Side-chain substitutions in a nanobody modelled against a Paenibacillus larvae sigma factor domain protein

The target was the RNA polymerase sigma factor 70 region 4 type 2 domain-containing protein of Paenibacillus larvae.

Target sequence: MEEQIRNDILHQAINQLKPKYRQIIIEFYFQEKPYKEIAQRLGLSQQALAQTLFRARKKLLHYFSKKWGRQTP

Starting nanobody, numbered sequentially along the chain: QVQLVETGGGLVQPGGSLRLSCTASGFNIGLYLITWYRQAPGKQRELVAVIIPLIGFINYTDSVRGRFTISRDNTKNMVYLQMNSLKPEDTAVYYCNVYGYGSWGQGTQVTVSS

Structure prediction before any mutation:
Amino acid sequence: MEEQIRNDILHQAINQLKPKYRQIIIEFYFQEKPYKEIAQRLGLSQQALAQTLFRARKKLLHYFSKKWGRQTP
Amino acid sequence: QVQLVETGGGLVQPGGSLRLSCTASGFNIGLYLITWYRQAPGKQRELVAVIIPLIGFINYTDSVRGRFTISRDNTKNMVYLQMNSLKPEDTAVYYCNVYGYGSWGQGTQVTVSS
Repeated sequence: MEEQIRNDILHQAINQLKPKYRQIIIEFYFQEKPYKEIAQRLGLSQQALAQTLFRARKKLLHYFSKKWGRQTP
Repeated sequence: QVQLVETGGGLVQPGGSLRLSCTASGFNIGLYLITWYRQAPGKQRELVAVIIPLIGFINYTDSVRGRFTISRDNTKNMVYLQMNSLKPEDTAVYYCNVYGYGSWGQGTQVTVSS
């Protein structure tokens, strides 16, 4: 996807995340930053970061599913 | 650059099975809403199945629910559509795309005929 990625349901759902959840999702999955680097920068154990990523993905799934149901049959 | 290529189509009898593949180049398929559409002659293109691998979201149109399975291989930049219990009305050109992207590939023909 190029510089002009269209606003879509997934990006809308990412924008609904709390700033910390959104930041970690972007850093780990989209920017591919190493797990250790993110945990170290945030002062988190790797286990705490893993739990935070899991919760962020669950919230993202929740927001996406609601938007999907409203925009598609 | 950014490209999705559909493969795996063919001719099959009713009740048969096919597995379609959607191969991405130039981007990580796991970070996007990936869709399978189909278009039969004289009909509008219709949504068949969707997946967001990142969060495990999967959904299907009612006419294929229970017969088709969309999936992703975690080690590959690919999405699959497993089609079982195929019916003549499943005959179409099948396309995979990123939702909302305006450019379509060549697609892969699926023909279900007695």

All structures and effects described here were obtained by computation, and none was measured experimentally.

The first variant changed nanobody tyrosine 32 to phenylalanine and isoleucine 52 to aspartate. Tyr32, in CDR1, had only grazed target Ile5 and Leu10, while Ile52, in CDR2, had rested against target Leu10 and Phe64. The variant ranked far worse than its parent, the starting design, and had no reliable binding pose. Burying a carboxylate against nonpolar residues was the likelier cause, although the substitutions were not separated.

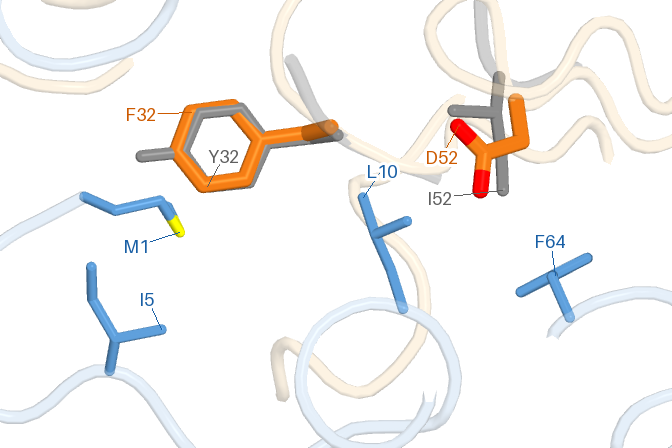
Tyrosine 32 to phenylalanine and isoleucine 52 to aspartate, overlaid on the parent pose near target Ile5, Leu10 and Phe64, with old side chains gray, new ones orange and target residues blue. Only one of the repeated predictions is pictured each time, with dashes for its possible hydrogen bonds; the text goes by what most predictions agree on, which may be fewer bonds.

Leucine 31 to aspartate was next combined with isoleucine 52 to valine. Leu31, in CDR1, had lain against target Tyr29 and Phe30, and Ile52 against target Leu10 and Phe64. The pair was predicted to impair binding, and the complex could not be modelled with confidence. Aspartate is a poor partner for aromatic faces, but the smaller valine might also have contributed.

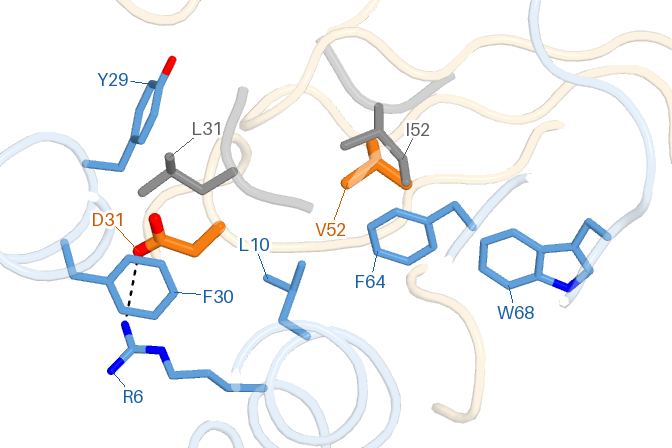
Leucine 31 to aspartate and isoleucine 52 to valine, with target Leu10, Tyr29, Phe30 and Phe64.

Isoleucine 55 to tyrosine altered a CDR2 residue that contacted Arg57, Leu60, Leu61 and Phe64 on a target helix. This single substitution was predicted to be severely damaging and left the pose uncertain. The ring may have been too large for the site, or its hydroxyl too polar.

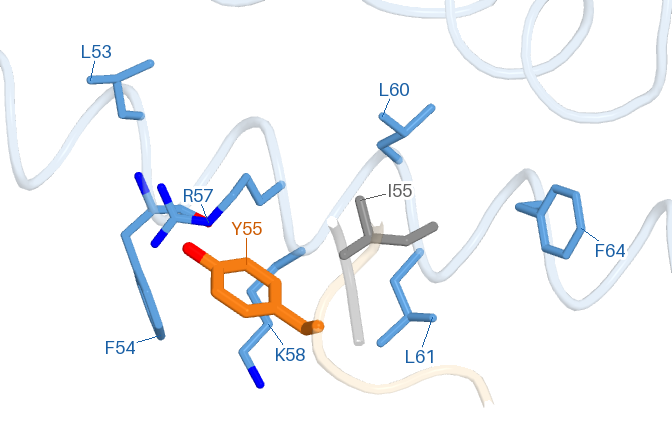
Isoleucine 55 to tyrosine, overlaid on the parent pose beside target Arg57, Leu60, Leu61 and Phe64.

The same helix contact was then changed from isoleucine 55 to phenylalanine. This variant also ranked far worse, with no dependable pose. Since phenylalanine has no hydroxyl, the two results pointed to ring size or shape as the difficulty.

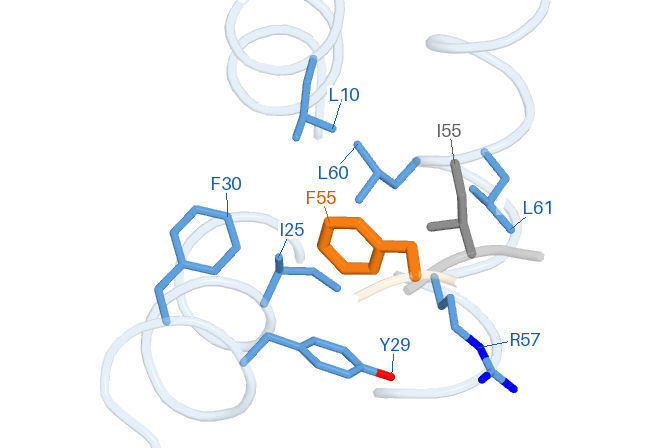
Isoleucine 55 to phenylalanine, with target Arg57, Leu60 and Leu61.

Isoleucine 55 to valine shortened that side chain and was accompanied by glycine 100 to proline, at a CDR3 position without persistent target contact. Binding was predicted to be much worse, and no convincing complex emerged. Valine might have underfilled the site, or proline distorted the loop.

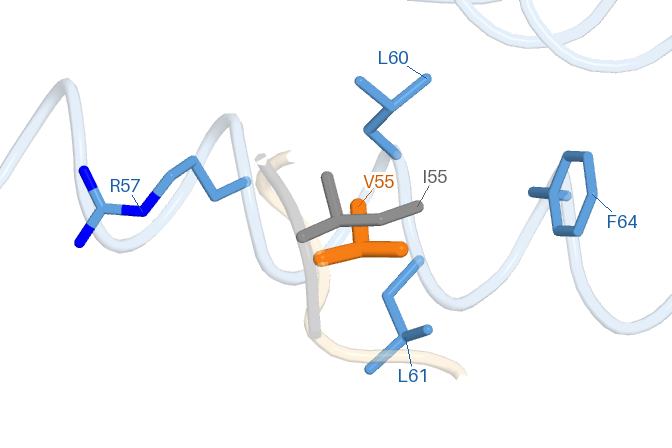
Isoleucine 55 to valine, overlaid on the parent pose beside target Arg57, Leu60, Leu61 and Phe64.

Tyrosine 99 to isoleucine replaced a CDR3 ring that lay against target Trp68. The substitution was predicted to impair binding greatly, and the nanobody could not be placed reliably. A branched aliphatic group probably could not reproduce the broad contact that tyrosine made with the indole.

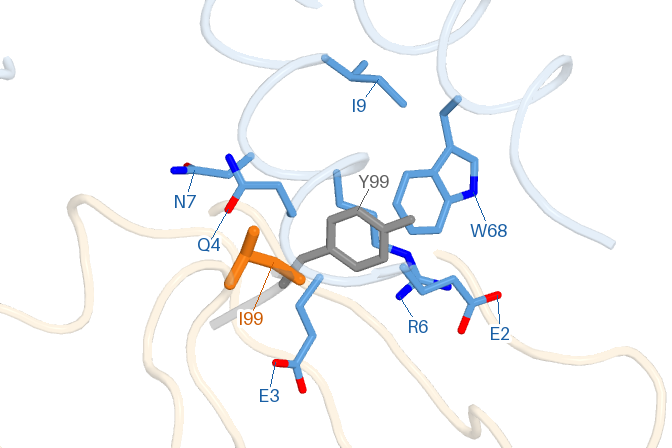
Tyrosine 99 to isoleucine, with target Ile9 and Trp68.

Tyrosine 99 to phenylalanine kept a ring at the Trp68 contact and came with phenylalanine 27 to valine, at a CDR1 position lacking stable target contact. The variant ranked far below the parent, its pose unresolved. Either the tyrosine hydroxyl mattered or Phe27 supported the shape of its loop, and this pairing could not distinguish the two.

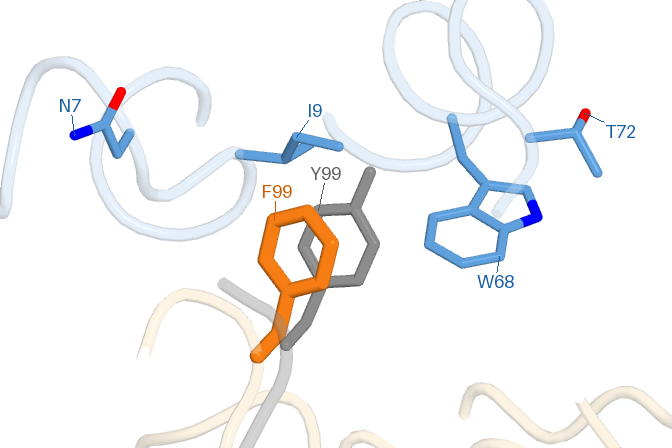
Tyrosine 99 to phenylalanine, with target Ile9, Trp68 and Thr72.

Isoleucine 29 to valine and glycine 100 to glutamine affected two loop residues with no consistent target contact. Together they were predicted to be advantageous, and the variant became the parent. Neither new residue engaged the target steadily, so the contacts did not explain the gain.

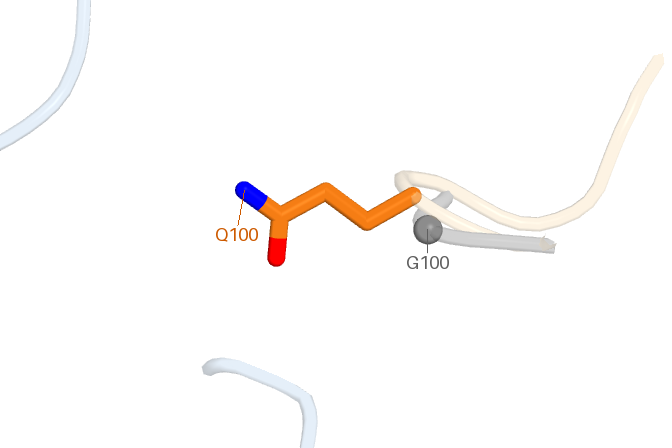
Glycine 100 to glutamine, with no target residue close enough to be drawn.

In this parent, isoleucine 52 to valine and isoleucine 55 to valine each removed one carbon, from the contacts with target Leu10 and Phe64 and with the target's Leu60 helix, respectively. The variant was predicted to bind much worse and gave no trustworthy pose. Shortening both residues may have loosened the hydrophobic centre of the interface.

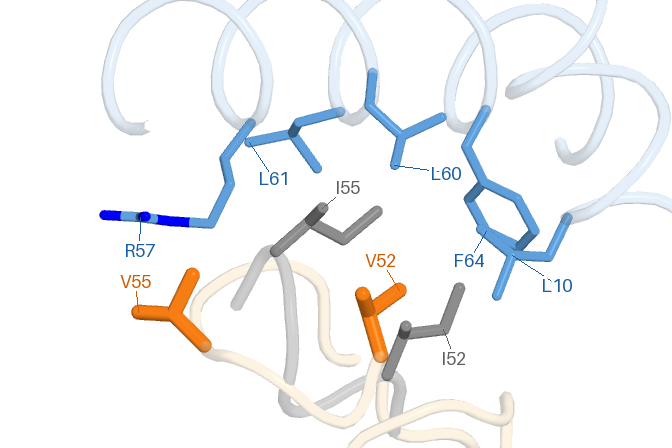
Isoleucine 52 to valine and isoleucine 55 to valine, overlaid on the parent pose near target Leu10, Leu60, Leu61 and Phe64.

Isoleucine 55 to valine was then paired with leucine 31 to valine, trimming both the helix contact and the contact with target Tyr29 and Phe30. Again the ranking was far worse and the pose indeterminate. Val55 was common to three strongly disfavoured variants, which suggested that isoleucine's full length was needed, although valine was never tested there alone.

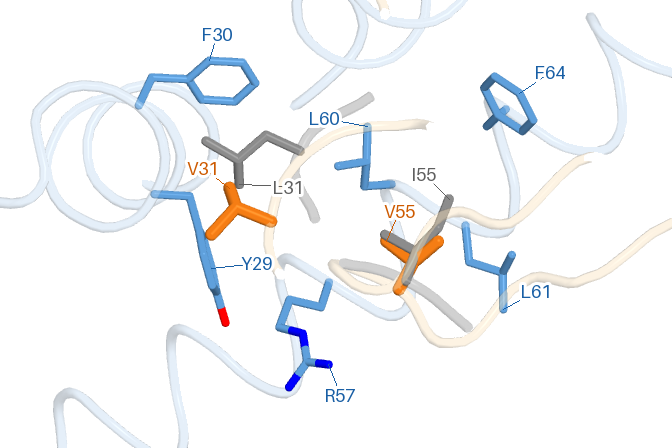
Leucine 31 to valine and isoleucine 55 to valine, with target Tyr29, Phe30, Leu60, Leu61 and Phe64.

Isoleucine 52 to valine was next made by itself, at the contact with target Leu10 and Phe64. It was predicted to improve binding and was carried forward. Val52 kept both partners, while nanobody Val2 moved from target Met1 to Ile5, Phe27 also reached Ile5, and Phe57 touched target Ser65. The smaller residue may have let the surfaces settle together differently. The earlier losses involving Val52 therefore probably arose from the accompanying Asp31 and Val55.

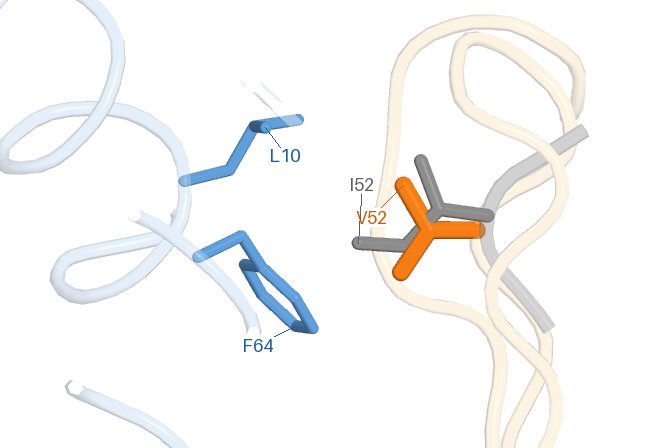
Isoleucine 52 to valine, with target Leu10 and Phe64.

Glycine 30 to arginine and leucine 33 to valine followed in CDR1. Gly30 had made no lasting contact, whereas Leu33 had touched target Leu10, Phe64 and Trp68. The variant ranked better and replaced the parent. Arg30 lay against target Tyr29, Val33 retained only Phe64, and nanobody Val2 and Phe27 left target Ile5. Arginine's long side chain suits an aromatic face and may have offset these losses, but neither substitution was isolated.

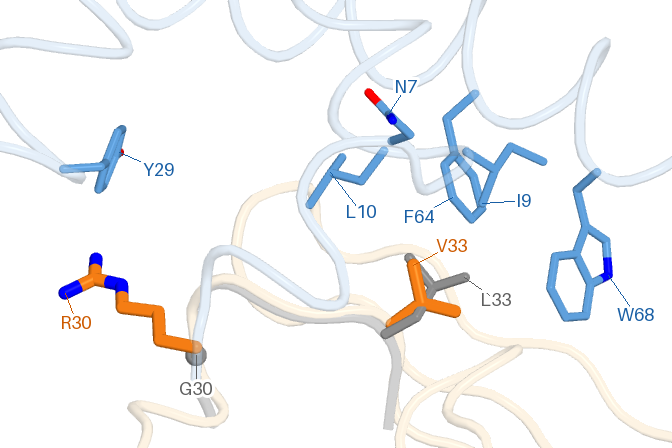
Glycine 30 to arginine and leucine 33 to valine, with target Leu10, Tyr29, Phe64 and Trp68.

Phenylalanine 57 to leucine and asparagine 59 to phenylalanine relocated an aromatic ring within CDR2. Phe57 had spanned target Leu61, Phe64, Ser65 and Trp68, which Asn59 had only brushed. The pair was predicted to be highly damaging. Leu57 kept just Leu61 and Phe64, and although Phe59 met Trp68, framework Leu47 lost it and Val52 lost target Leu10. New contacts elsewhere, including a hydrogen bond from Arg30 to the backbone of target Tyr29, apparently could not compensate for weaker central packing.

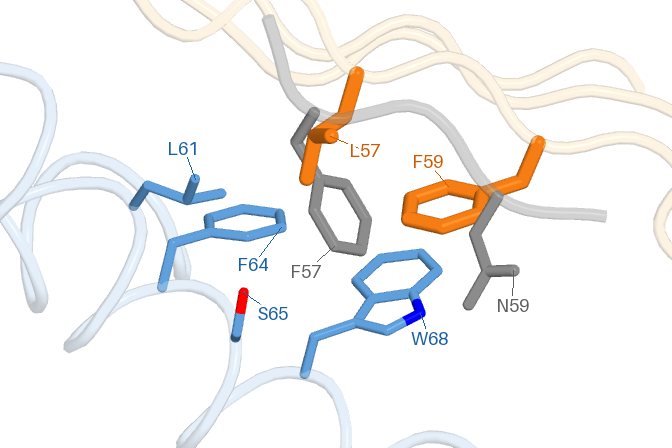
Phenylalanine 57 to leucine and asparagine 59 to phenylalanine, with target Leu61, Phe64, Ser65 and Trp68.

Isoleucine 55 to tyrosine returned alongside tyrosine 99 to tryptophan. In this parent, Ile55 touched target Leu60, Leu61 and Phe64, and Tyr99 touched target Ile9 and Trp68. Much worse binding was predicted, without a credible pose. Tyr55 had already been damaging alone, so little could be concluded about Trp99.

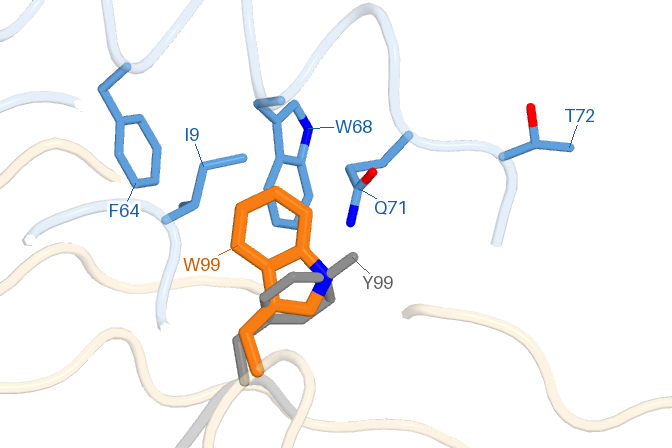
Tyrosine 99 to tryptophan, with target Ile9, Phe64 and Trp68.

Valine 33 to leucine and valine 52 to phenylalanine enlarged two residues that contacted target Phe64, with Val52 also touching Leu10. This variant ranked far worse, and its placement was uncertain. Because Leu33 had been accommodated in earlier parents, crowding by Phe52 was the more plausible cause.

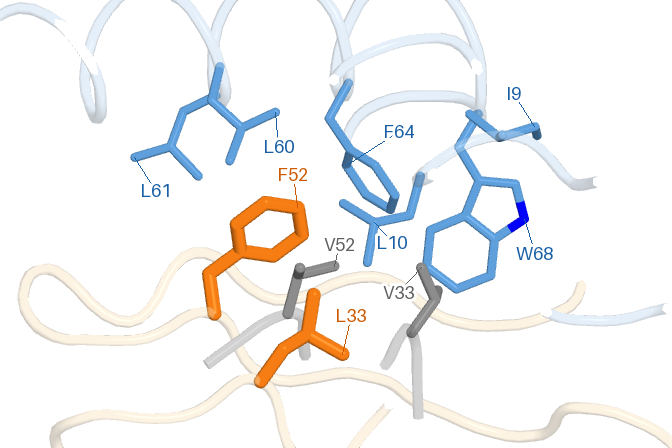
Valine 33 to leucine and valine 52 to phenylalanine, with target Leu10, Phe64 and Trp68.

Phenylalanine 27 to tryptophan was combined with leucine 54 to methionine. Phe27 had no regular partner in this parent, and Leu54, in CDR2, touched target Tyr29. The combination was predicted to bind better and became the parent. Trp27 made no steady contact, but Met54 reached both Tyr29 and Phe30. Nanobody Gln100 also met target Asp8 and formed a hydrogen bond to the backbone of Ile9. Flexible methionine may have fitted the aromatic pair more fully, though its share of the gain was unknown.

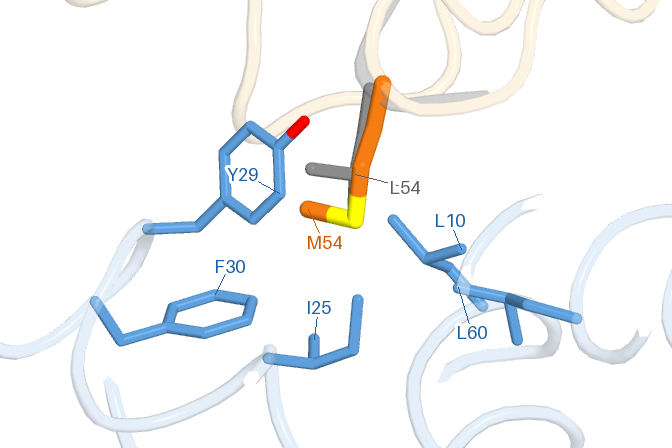
Leucine 54 to methionine, with target Tyr29 and Phe30.

Leucine 31 to glutamate and phenylalanine 57 to tyrosine added polarity to two contacts, the former with target Tyr29 and Phe30 and the latter with target Leu61, Phe64, Ser65 and Trp68. They were predicted to impair binding substantially. Tyr57 preserved its partners, but Glu31 lost Tyr29 and sat near the similarly charged target Glu32. Gln100 lost its hydrogen bond, while Arg30 gained one to the backbone of target Phe28 and Val33 reached Trp68. Charge repulsion and poorer hydrophobic contact at position 31 were the likeliest explanation, consistent with the aspartate variant.

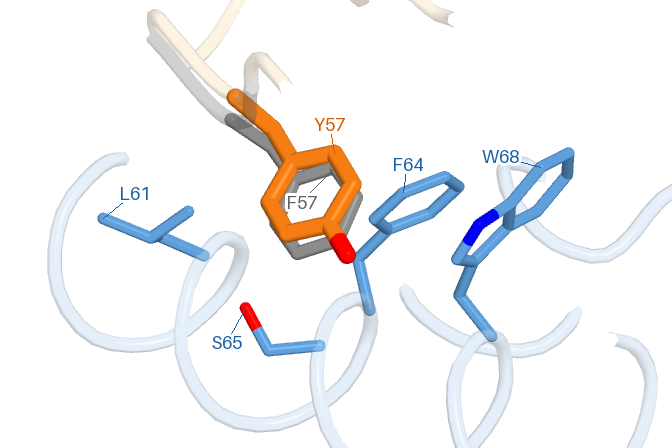
Phenylalanine 57 to tyrosine, with target Leu61, Phe64, Ser65 and Trp68.

Valine 52 to arginine and tyrosine 99 to phenylalanine altered the contacts with target Leu10 and Phe64 and with target Ile9 and Trp68, respectively. The variant ranked far worse and yielded no reliable complex. A long, charged residue probably did not fit the nonpolar site at position 52, although loss of the tyrosine hydroxyl could also have contributed.

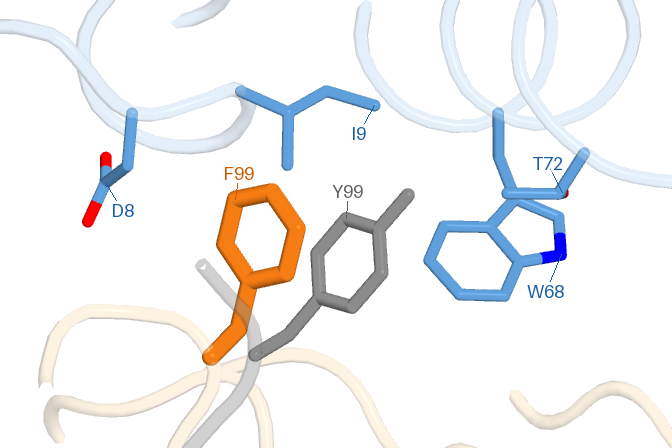
Tyrosine 99 to phenylalanine, overlaid on the parent pose near target Asp8, Ile9, Trp68 and Thr72.

The best design was thus the parent carrying Trp27, Val29, Arg30, Val33, Val52, Met54 and Gln100. It ranked far better than the starting nanobody, and its interface was predicted with confidence.

Final sequence: QVQLVETGGGLVQPGGSLRLSCTASGWNVRLYVITWYRQAPGKQRELVAVIVPMIGFINYTDSVRGRFTISRDNTKNMVYLQMNSLKPEDTAVYYCNVYQYGSWGQGTQVTVSS

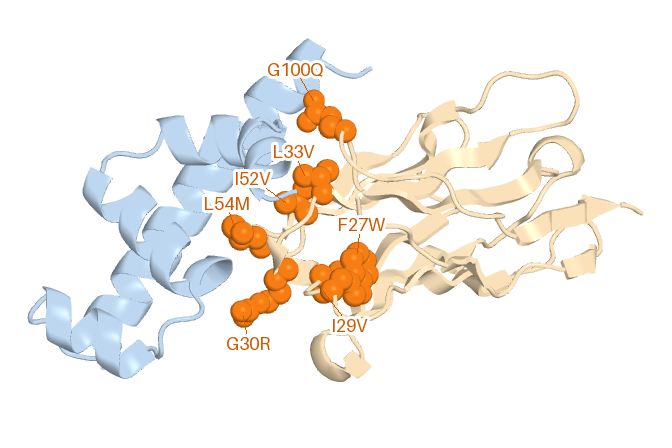
The final complex, with the target pale blue, the nanobody pale orange and side chains differing from the start as orange spheres.

Overall, the predictions favoured a closely fitted, largely hydrophobic interface. Target Leu10 and Phe64 were best met by valines at nanobody positions 33 and 52, and the helix bearing Leu60 and Leu61 by Ile55 and Phe57. Target Trp68 was covered by Phe57, Tyr99, Leu47 and Val50. The target's aromatic pair, Tyr29 and Phe30, suited Leu31 and Met54, with Arg30 alongside Tyr29, while Gln100 supplied a hydrogen bond to the backbone of target Ile9. The predictions argued most directly against an aromatic ring at position 55 or isoleucine in place of Tyr99. On the evidence of paired substitutions, they also disfavoured shortening Ile55, removing the ring at position 57, introducing charge or bulk at position 52, and placing an acidic residue at position 31, near target Glu32.